Binding the DUF4430 domain-containing protein from Methanothrix at this site meant covering hydrophobic side chains on strands and loops while accommodating the charged residues and exposed backbone among them. The starting binder was an 83-residue minibinder with three helices. All structures and binding changes were computed, by a model that assessed predicted interfaces, and none was measured.

Target: MIFNRKSKDGRVKAEVYINYGDENESVNGQKRIKKAEVLINPGMSVLEILKMVSNIEYTPDESATGHMGSMITAIDGFKNDLTHFWLYYLREEDDGGWRLPMETPDSVLIKKNIMIAWRYHDLQEKGPGAAGNQVFGPFYSKECIARVKRCNRQF

Starting binder: SEEREEFKKILKQRLRIIVFGFMKSNEEEQEEIIKQLKKLIKEFKKRVREAEEEGASEEEIENRKDQLDMLIDAYEIAKALRQ

Modelled complex:
């Protein structure tokens, strides 16, 4: 991926990937990775950016809950349950890989060009070493990563 | 390995998500979560035994044990929060 750093109006580019997981194949077995690009004003949160490109459900950050932040509970109809859950990953232009933030998505503000990848994890998926297929970051398989790289032309 | 450390980070985030969801739930929903955690713990104990019996790699067995441990932690935290 190459971000265009020449945004003339001061906006930054966010590339958003949504990986619905290998189990959630579309018709004909195609992999479920949605890609969207948006121009945003600096200071928009990861949560707000996700709202721009998908249908979400989330728990708001309220004082009654001790300001624990907002948590995603569904993206595009794929809901969290005890074995399925959404995580997001960040990658900036200079980064060598994806970072798994510990912060809630409403608390992370985007101030420069970035890639954001959401992954629908399945707790029953095999971990690293099972079948030799676990890959770092938001993508489960090498095939999935190769497909993303062709679209991004990054790493 | 780095892959195992990433896997452990993912499990840590999952534990946090379960606890957060439990704290946001009403009493009836909390009871259901505890019930489902008990079922999952039983299922994952079985998955560990199956991996050991099938001669799976040491790393695969450790991964399944880590998943089981995360579920046990979630269950124990949930019960403690209810008391």
């Amino acid at each position: 991926m190459i971000f265009n750093r020449k945004s003339k109006d001061g906006r930054v580019k966010a590339e958003v990937y949504i990986n619905y997981g290998d189990e959630n194949e579309s018709v004909n077995g195609q992999k479920r990775i949605k890609k969207a690009e948006v121009l945003i004003n600096p200071g928009m949160s990861v949560l707000e950016i996700l709202k721009m490109v998908s249908n979400i459900e989330y728990t708001p950050d309220e004082s009654a809950t001790g300001h624990m932040g907002s948590m995603i509970t569904a993206i595009d109809g794929f809901k969290n349950d005890l074995t399925h859950f959404w995580l997001y990953y960040l990658r900036e232009e200079d980064d060598g890989g994806w970072r798994l933030p510990m912060e809630t998505p409403d608390s992370v503000l985007i101030k420069k060009n970035i890639m954001i990848a959401w992954r629908y994890h399945d707790l029953q998926e095999k971990g690293p070493g099972a079948a030799g297929n676990q890959v770092f970051g938001p993508f489960y398989s090498k095939e999935c990563i190769a497909r993303v790289k062709r679209c991004n032309r990054q790493f | 390995s780095e892959e195992r450390e990433e896997f452990k980070k993912i499990l840590k985030q999952r534990l946090r998500i379960i606890v957060f969801g439990f704290m946001k739930s009403n009493e009836e929903e909390q009871e259901e979560i505890i019930k489902q955690l008990k079922k999952l713990i039983k299922e994952f104990k079985k998955r560990v035994r199956e991996a050991e019996e099938e001669g799976a790699s040491e790393e695969e067995i450790e991964n399944r044990k880590d998943q089981l441990d995360m579920l046990i932690d979630a269950y124990e935290i949930a019960k403690a929060l209810r008391q």

Each mutant was compared with the reference, the best design up to that point, initially the starting binder. All mutations were in the binder.

## Mutant 1: E6P, Q13R

E6P with Q13R was predicted to be neutral. In helix 1, P6 still touched target F136. R13 kept the glutamine's contacts with target L87 and M102 and its hydrogen bond to the P101 backbone, and also reached L100. Neither mutation was retained.

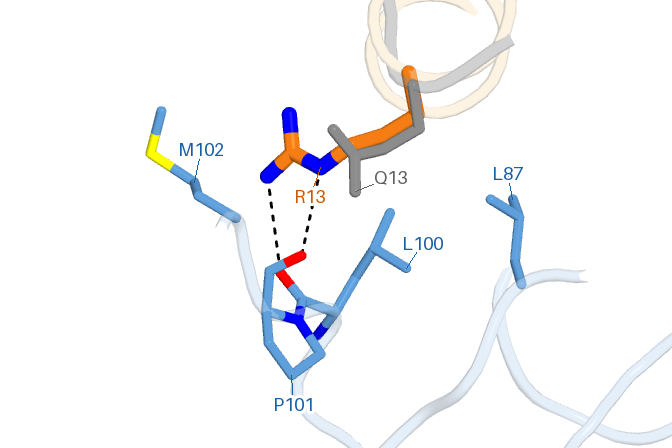
Q13R beside target L87, L100, P101 and M102, with the old side chain gray, the new one orange and target residues blue. Only one of the repeated predictions is pictured each time, with dashes for its possible hydrogen bonds; a bond that most other predictions lack is treated as absent in the text.

## Mutant 2: E6M, L71Y

The predicted effect of E6M with L71Y was positive. Position 6 moved from target F136 to L100, a suitable nonpolar partner for methionine. In helix 3, Y71 exchanged leucine's packing against target L123 for a hydrogen bond to the L82 backbone. Either could have contributed, and the pair became the reference.

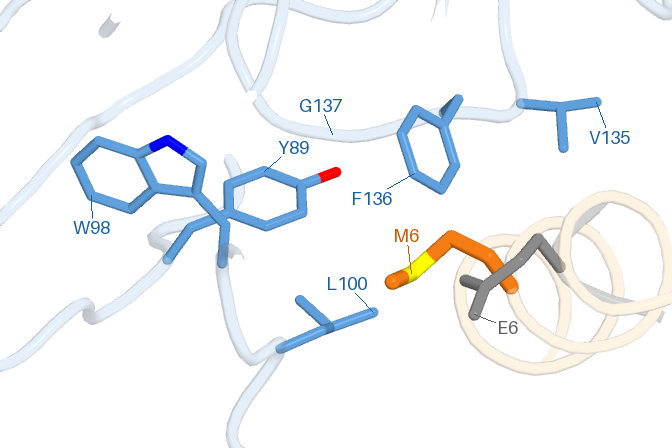
E6M with target Y89, W98, L100, V135, F136 and G137.

## Mutant 3: I18F, Q36Y

I18F and Q36Y together were predicted to be deleterious. Both positions, on helices 1 and 2, still contacted target L82, but binder I10 lost target V135 and binder K24 lost its salt bridge to E62. Two rings around one leucine may have been too bulky.

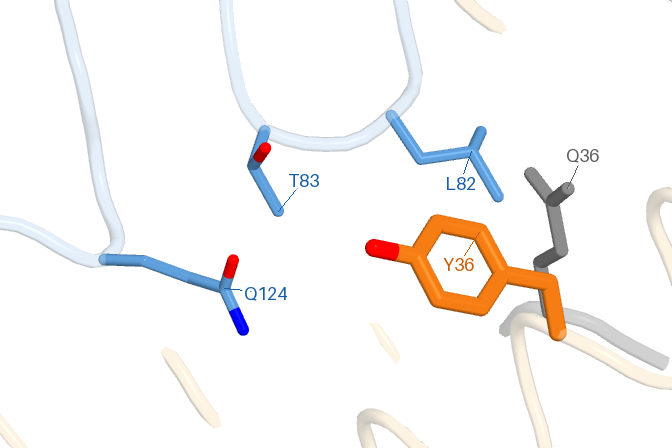
Q36Y near target L82, T83 and Q124.

## Mutant 4: L37H

For L37H, the predicted effect was negative. Leucine in helix 2 had rested against target L82, which histidine only grazed. Binder I18 and I33 also lost L82, suggesting that the polar ring disturbed a shared hydrophobic pocket.

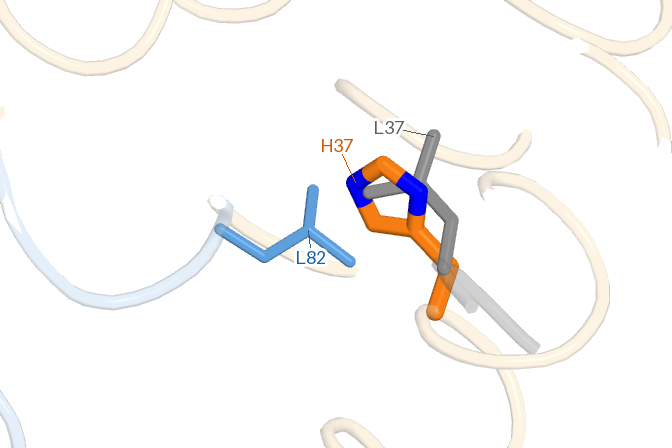
L37H beside target L82.

## Mutant 5: R16L, K24H

R16L with K24H was predicted to be strongly deleterious. In helix 1, R16 had hydrogen-bonded to the target M102 backbone, while K24 had paired with E62 and touched T65. Leucine cannot make that side-chain bond, and histidine is shorter than lysine and mostly uncharged. The mutant could not be placed reliably, so its contacts were unknown.

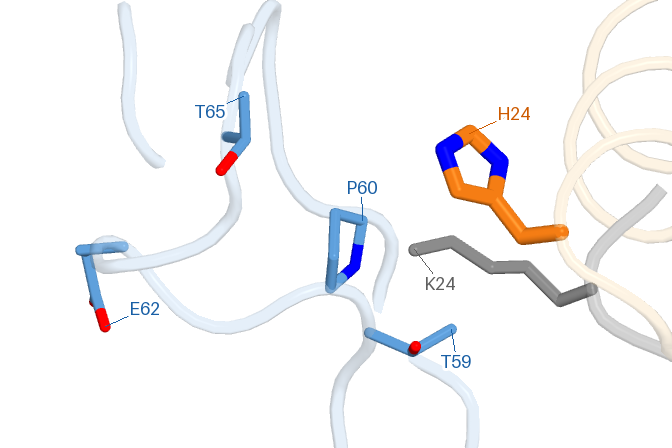
K24H with target T59, P60, E62 and T65.

## Mutant 6: R47H, E60D

Combining R47H and E60D had a negative predicted effect. R47, in helix 2, had hydrogen-bonded to the backbone of target Q124 and E125, despite the nearby positive charge of K126. E60, in helix 3, had bonded to the target G129 backbone. Neither replacement held a stable contact, probably for lack of reach.

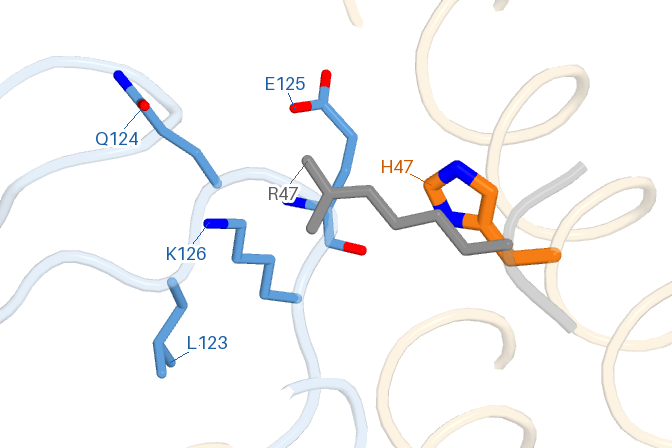
R47H alongside target L123, Q124, E125 and K126.

## Mutant 7: G21I

G21I was predicted to be beneficial. Glycine had made no lasting contact, whereas isoleucine lay against target N80 and D81. The binder shifted, bringing its E3 and F7 onto target P128 while M6 left L100. Filling a gap or stiffening helix 1 could explain the gain. This mutant became the reference.

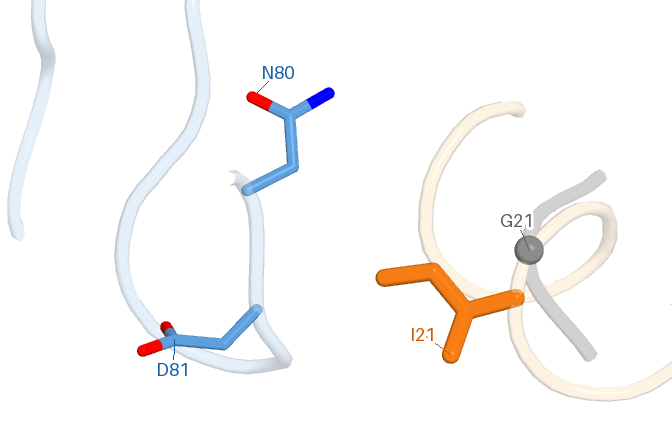
G21I next to target N80 and D81.

## Mutant 8: F7Y, F20M

The pair F7Y and F20M was predicted to be deleterious. Both lay in helix 1. Y7 kept target G127 and P128 and added F136, while M20 met the same T59, M68 and M71 as phenylalanine. These contacts did not explain the decline.

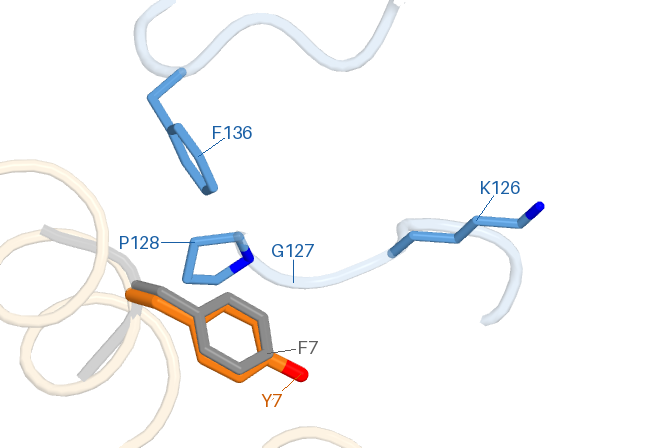
F7Y with target K126, G127, P128 and F136.

## Mutant 9: E3R

E3R had a strongly negative predicted effect. This charge reversal near the start of helix 1 moved the side chain from target P128 to F136. Binder F7 lost G127 and P128, and binder R14 lost its bond to the target D122 backbone. The helix may have been unseated, although the size of the penalty was not obvious from these contacts.

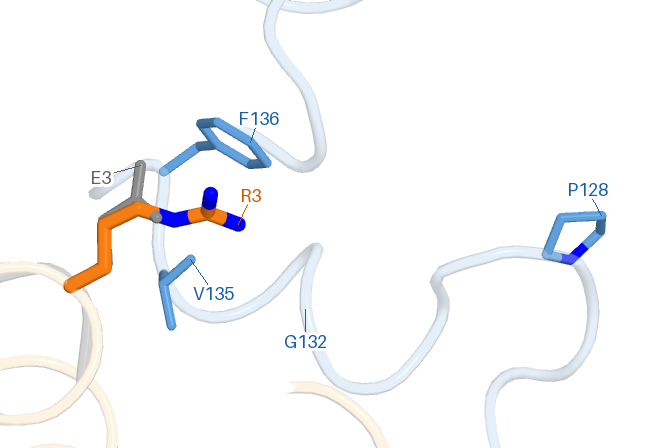
E3R among target P128, G132, V135 and F136.

## Mutant 10: F7Y

Alone, F7Y was predicted to be neutral, and it was not retained. Either ring lay against target G127 and P128, although binder R14 again lost its D122 bond. This implicated F20M in the decline of mutant 8, perhaps because a broad ring covers the target methionines better than a flexible chain.

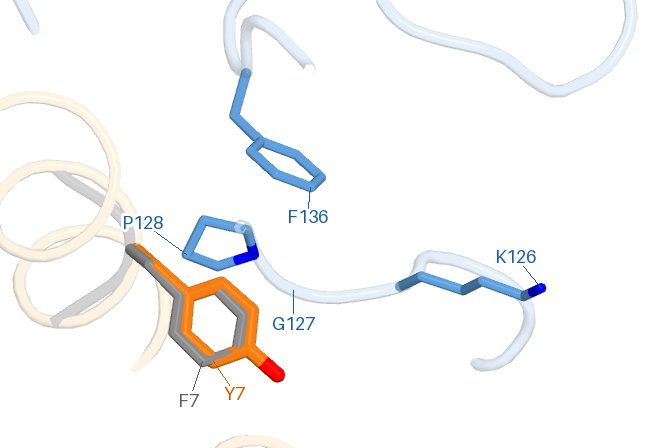
The single mutation F7Y near target K126, G127, P128 and F136.

## Mutant 11: R14H, E60G

R14H with E60G was also predicted to be neutral. H14 kept target F85, added T83 and L123, and bonded to the backbone of L82 instead of D122. G60 gave up only a marginal contact with target A130. Binder R47 regained Q124 while E3 and F7 left P128, so gains and losses may have cancelled. The reference was unchanged.

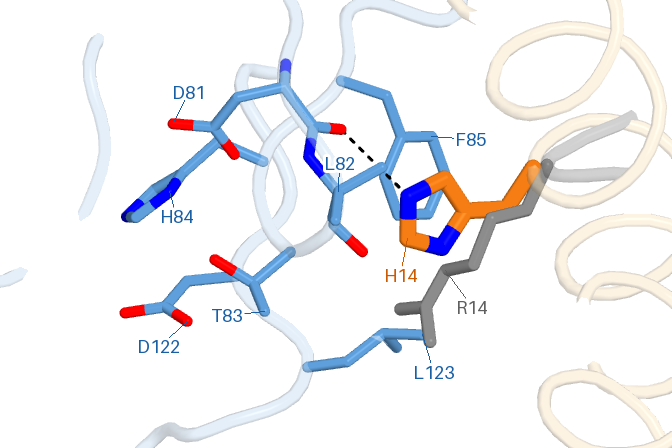
R14H with target D81 through F85, D122 and L123.

## Mutant 12: K12Q, R14M

K12Q with R14M was predicted to be beneficial. Position 12 stayed against target M102. M14 gave up the D122 backbone bond but nestled among target F85, H121 and L123, a largely nonpolar setting that plausibly suited methionine. Binder E43 gained a hydrogen bond to target Q124. E3 and F7 left P128, so those contacts appeared dispensable. Both mutations entered the reference, their separate contributions unresolved.

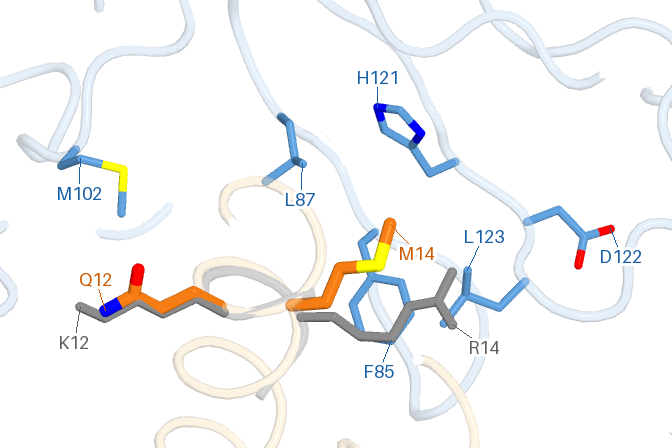
R14M and K12Q with target F85, L87, M102, H121, D122 and L123.

## Mutant 13: M14Y, R16G

The predicted effect of M14Y with R16G was strongly negative. Y14 lost target H121 but hydrogen-bonded to the backbone from D81 to H84, while G16 lost arginine's faint contacts with M68, M71 and M102. Binder I18 left target F85, and Y71 left L123. Tyrosine may have crowded its neighbours, or glycine may have loosened helix 1.

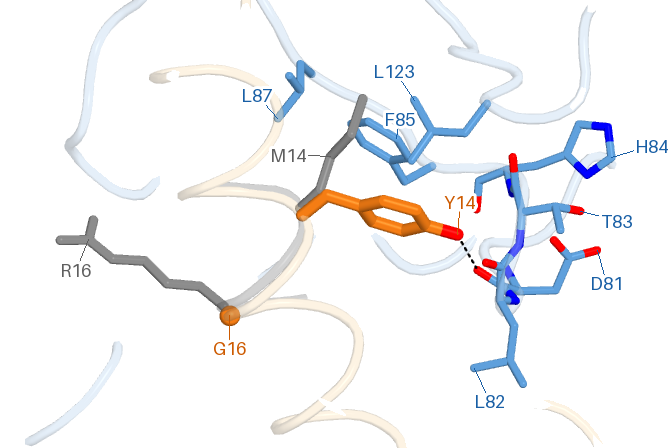
M14Y and R16G with target D81 through F85, L87 and L123.

## Mutant 14: I21Q

I21Q was predicted to be neutral, and isoleucine was kept. Glutamine left target N80 and D81 and merely brushed L82. The earlier gain at this position may therefore have owed more to replacing a flexible glycine than to isoleucine's particular contacts.

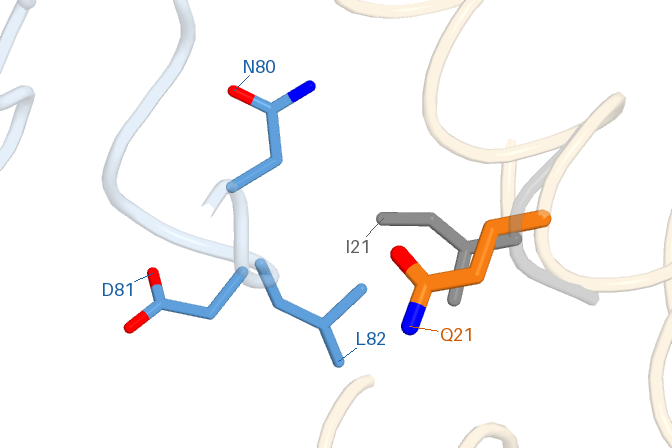
I21Q near target N80, D81 and L82.

## Mutant 15: Q67K

Q67K made no appreciable predicted difference and was not retained. In helix 3, glutamine had only skimmed target L123 and Q134, whereas lysine leaned on L123. Binder F44 gained target Q124 while I10 lost H121, possibly an even exchange.

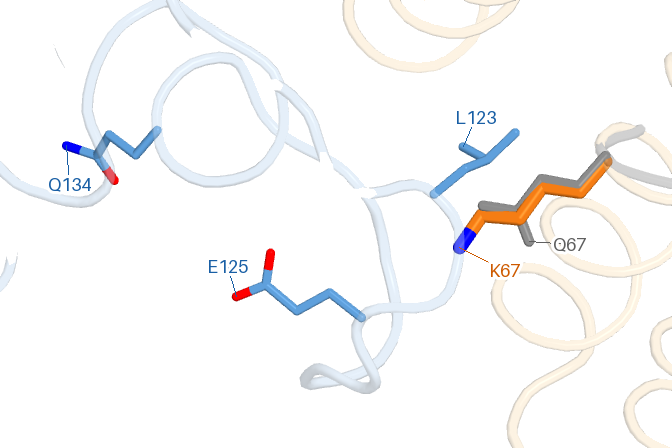
Q67K with target L123, E125 and Q134.

## Mutant 16: K9R

The conservative K9R was predicted to be neutral, and lysine was kept. K9, in helix 1, had rested on target M102, while arginine made only glancing contact with L100 and M102. Binder Q12 also lost M102, suggesting some tolerance along this edge.

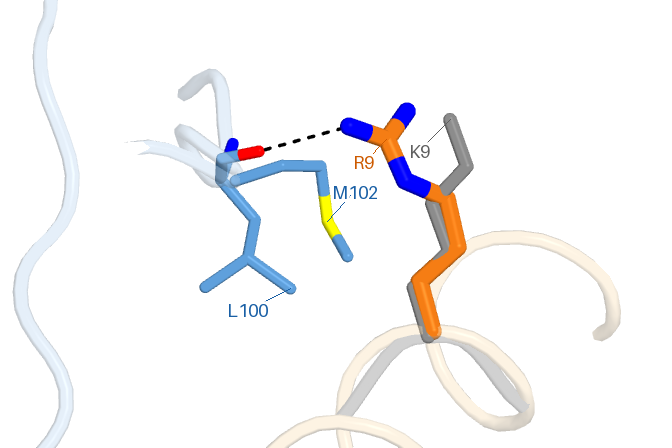
K9R beside target L100 and M102.

## Mutant 17: I17F, E60W

I17F with E60W was predicted to be strongly deleterious. F17 kept target M71 and N80 but lost F85. W60, where glutamate had been near target A130 to G132, packed against E125 and hydrogen-bonded to it. Binder M14 lost target H121, I18 lost F85 and I21 lost N80, consistent with the larger ring prying helix 1 away, although E60W may have shared the cost.

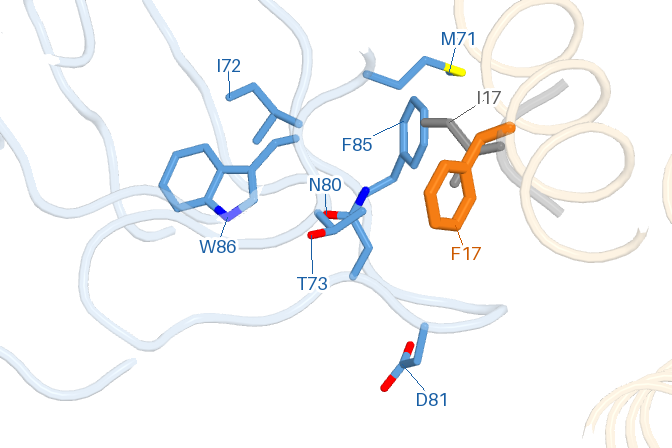
I17F with target M71, I72, T73, N80, D81, F85 and W86.

## Final design and site preferences

The best design was mutant 12, carrying E6M, K12Q, R14M, G21I and L71Y. It was predicted to bind far better than the starting binder, and its interface was modelled with confidence.

Final binder: SEEREMFKKILQQMLRIIVFIFMKSNEEEQEEIIKQLKKLIKEFKKRVREAEEEGASEEEIENRKDQLDMYIDAYEIAKALRQ

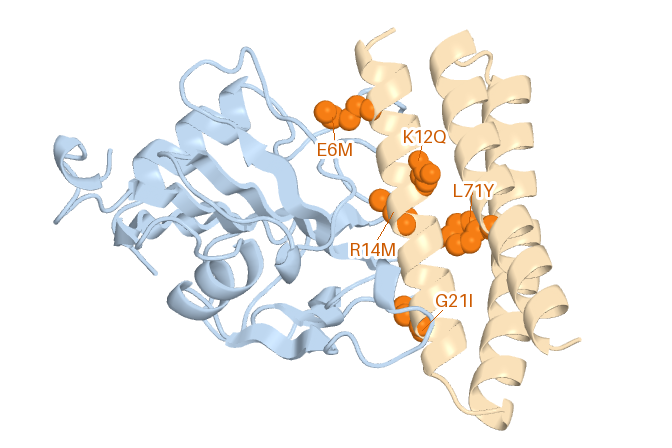
The final complex, with the target pale blue, the binder pale orange and side chains that differ from the start as orange spheres.

The predictions favored a hydrophobic face on helix 1: binder I10 against target L87, Y89 and H121, M14, I17 and I18 around F85, and aromatic F20 against T59 and M71. A side chain at position 21, nonpolar or polar, appeared preferable to glycine. Target L82 was enclosed by binder I18, I33, Q36, L37 and L40, with leucine favored over histidine at 37. Binder Y71 combined packing on target L123 with a bond to the L82 backbone, and the long polar side chains of E43, R47 and R64 bonded to target Q124 and A130.

Positions 7, 9 and 67 tolerated the substitutions tried. The predictions argued against E3R, L37H and probably F20M. They also disfavored new aromatic bulk at 14, 17, 18 or 36, replacement of R16 or K24, and shortening of R47, although each of these was tested only alongside another mutation.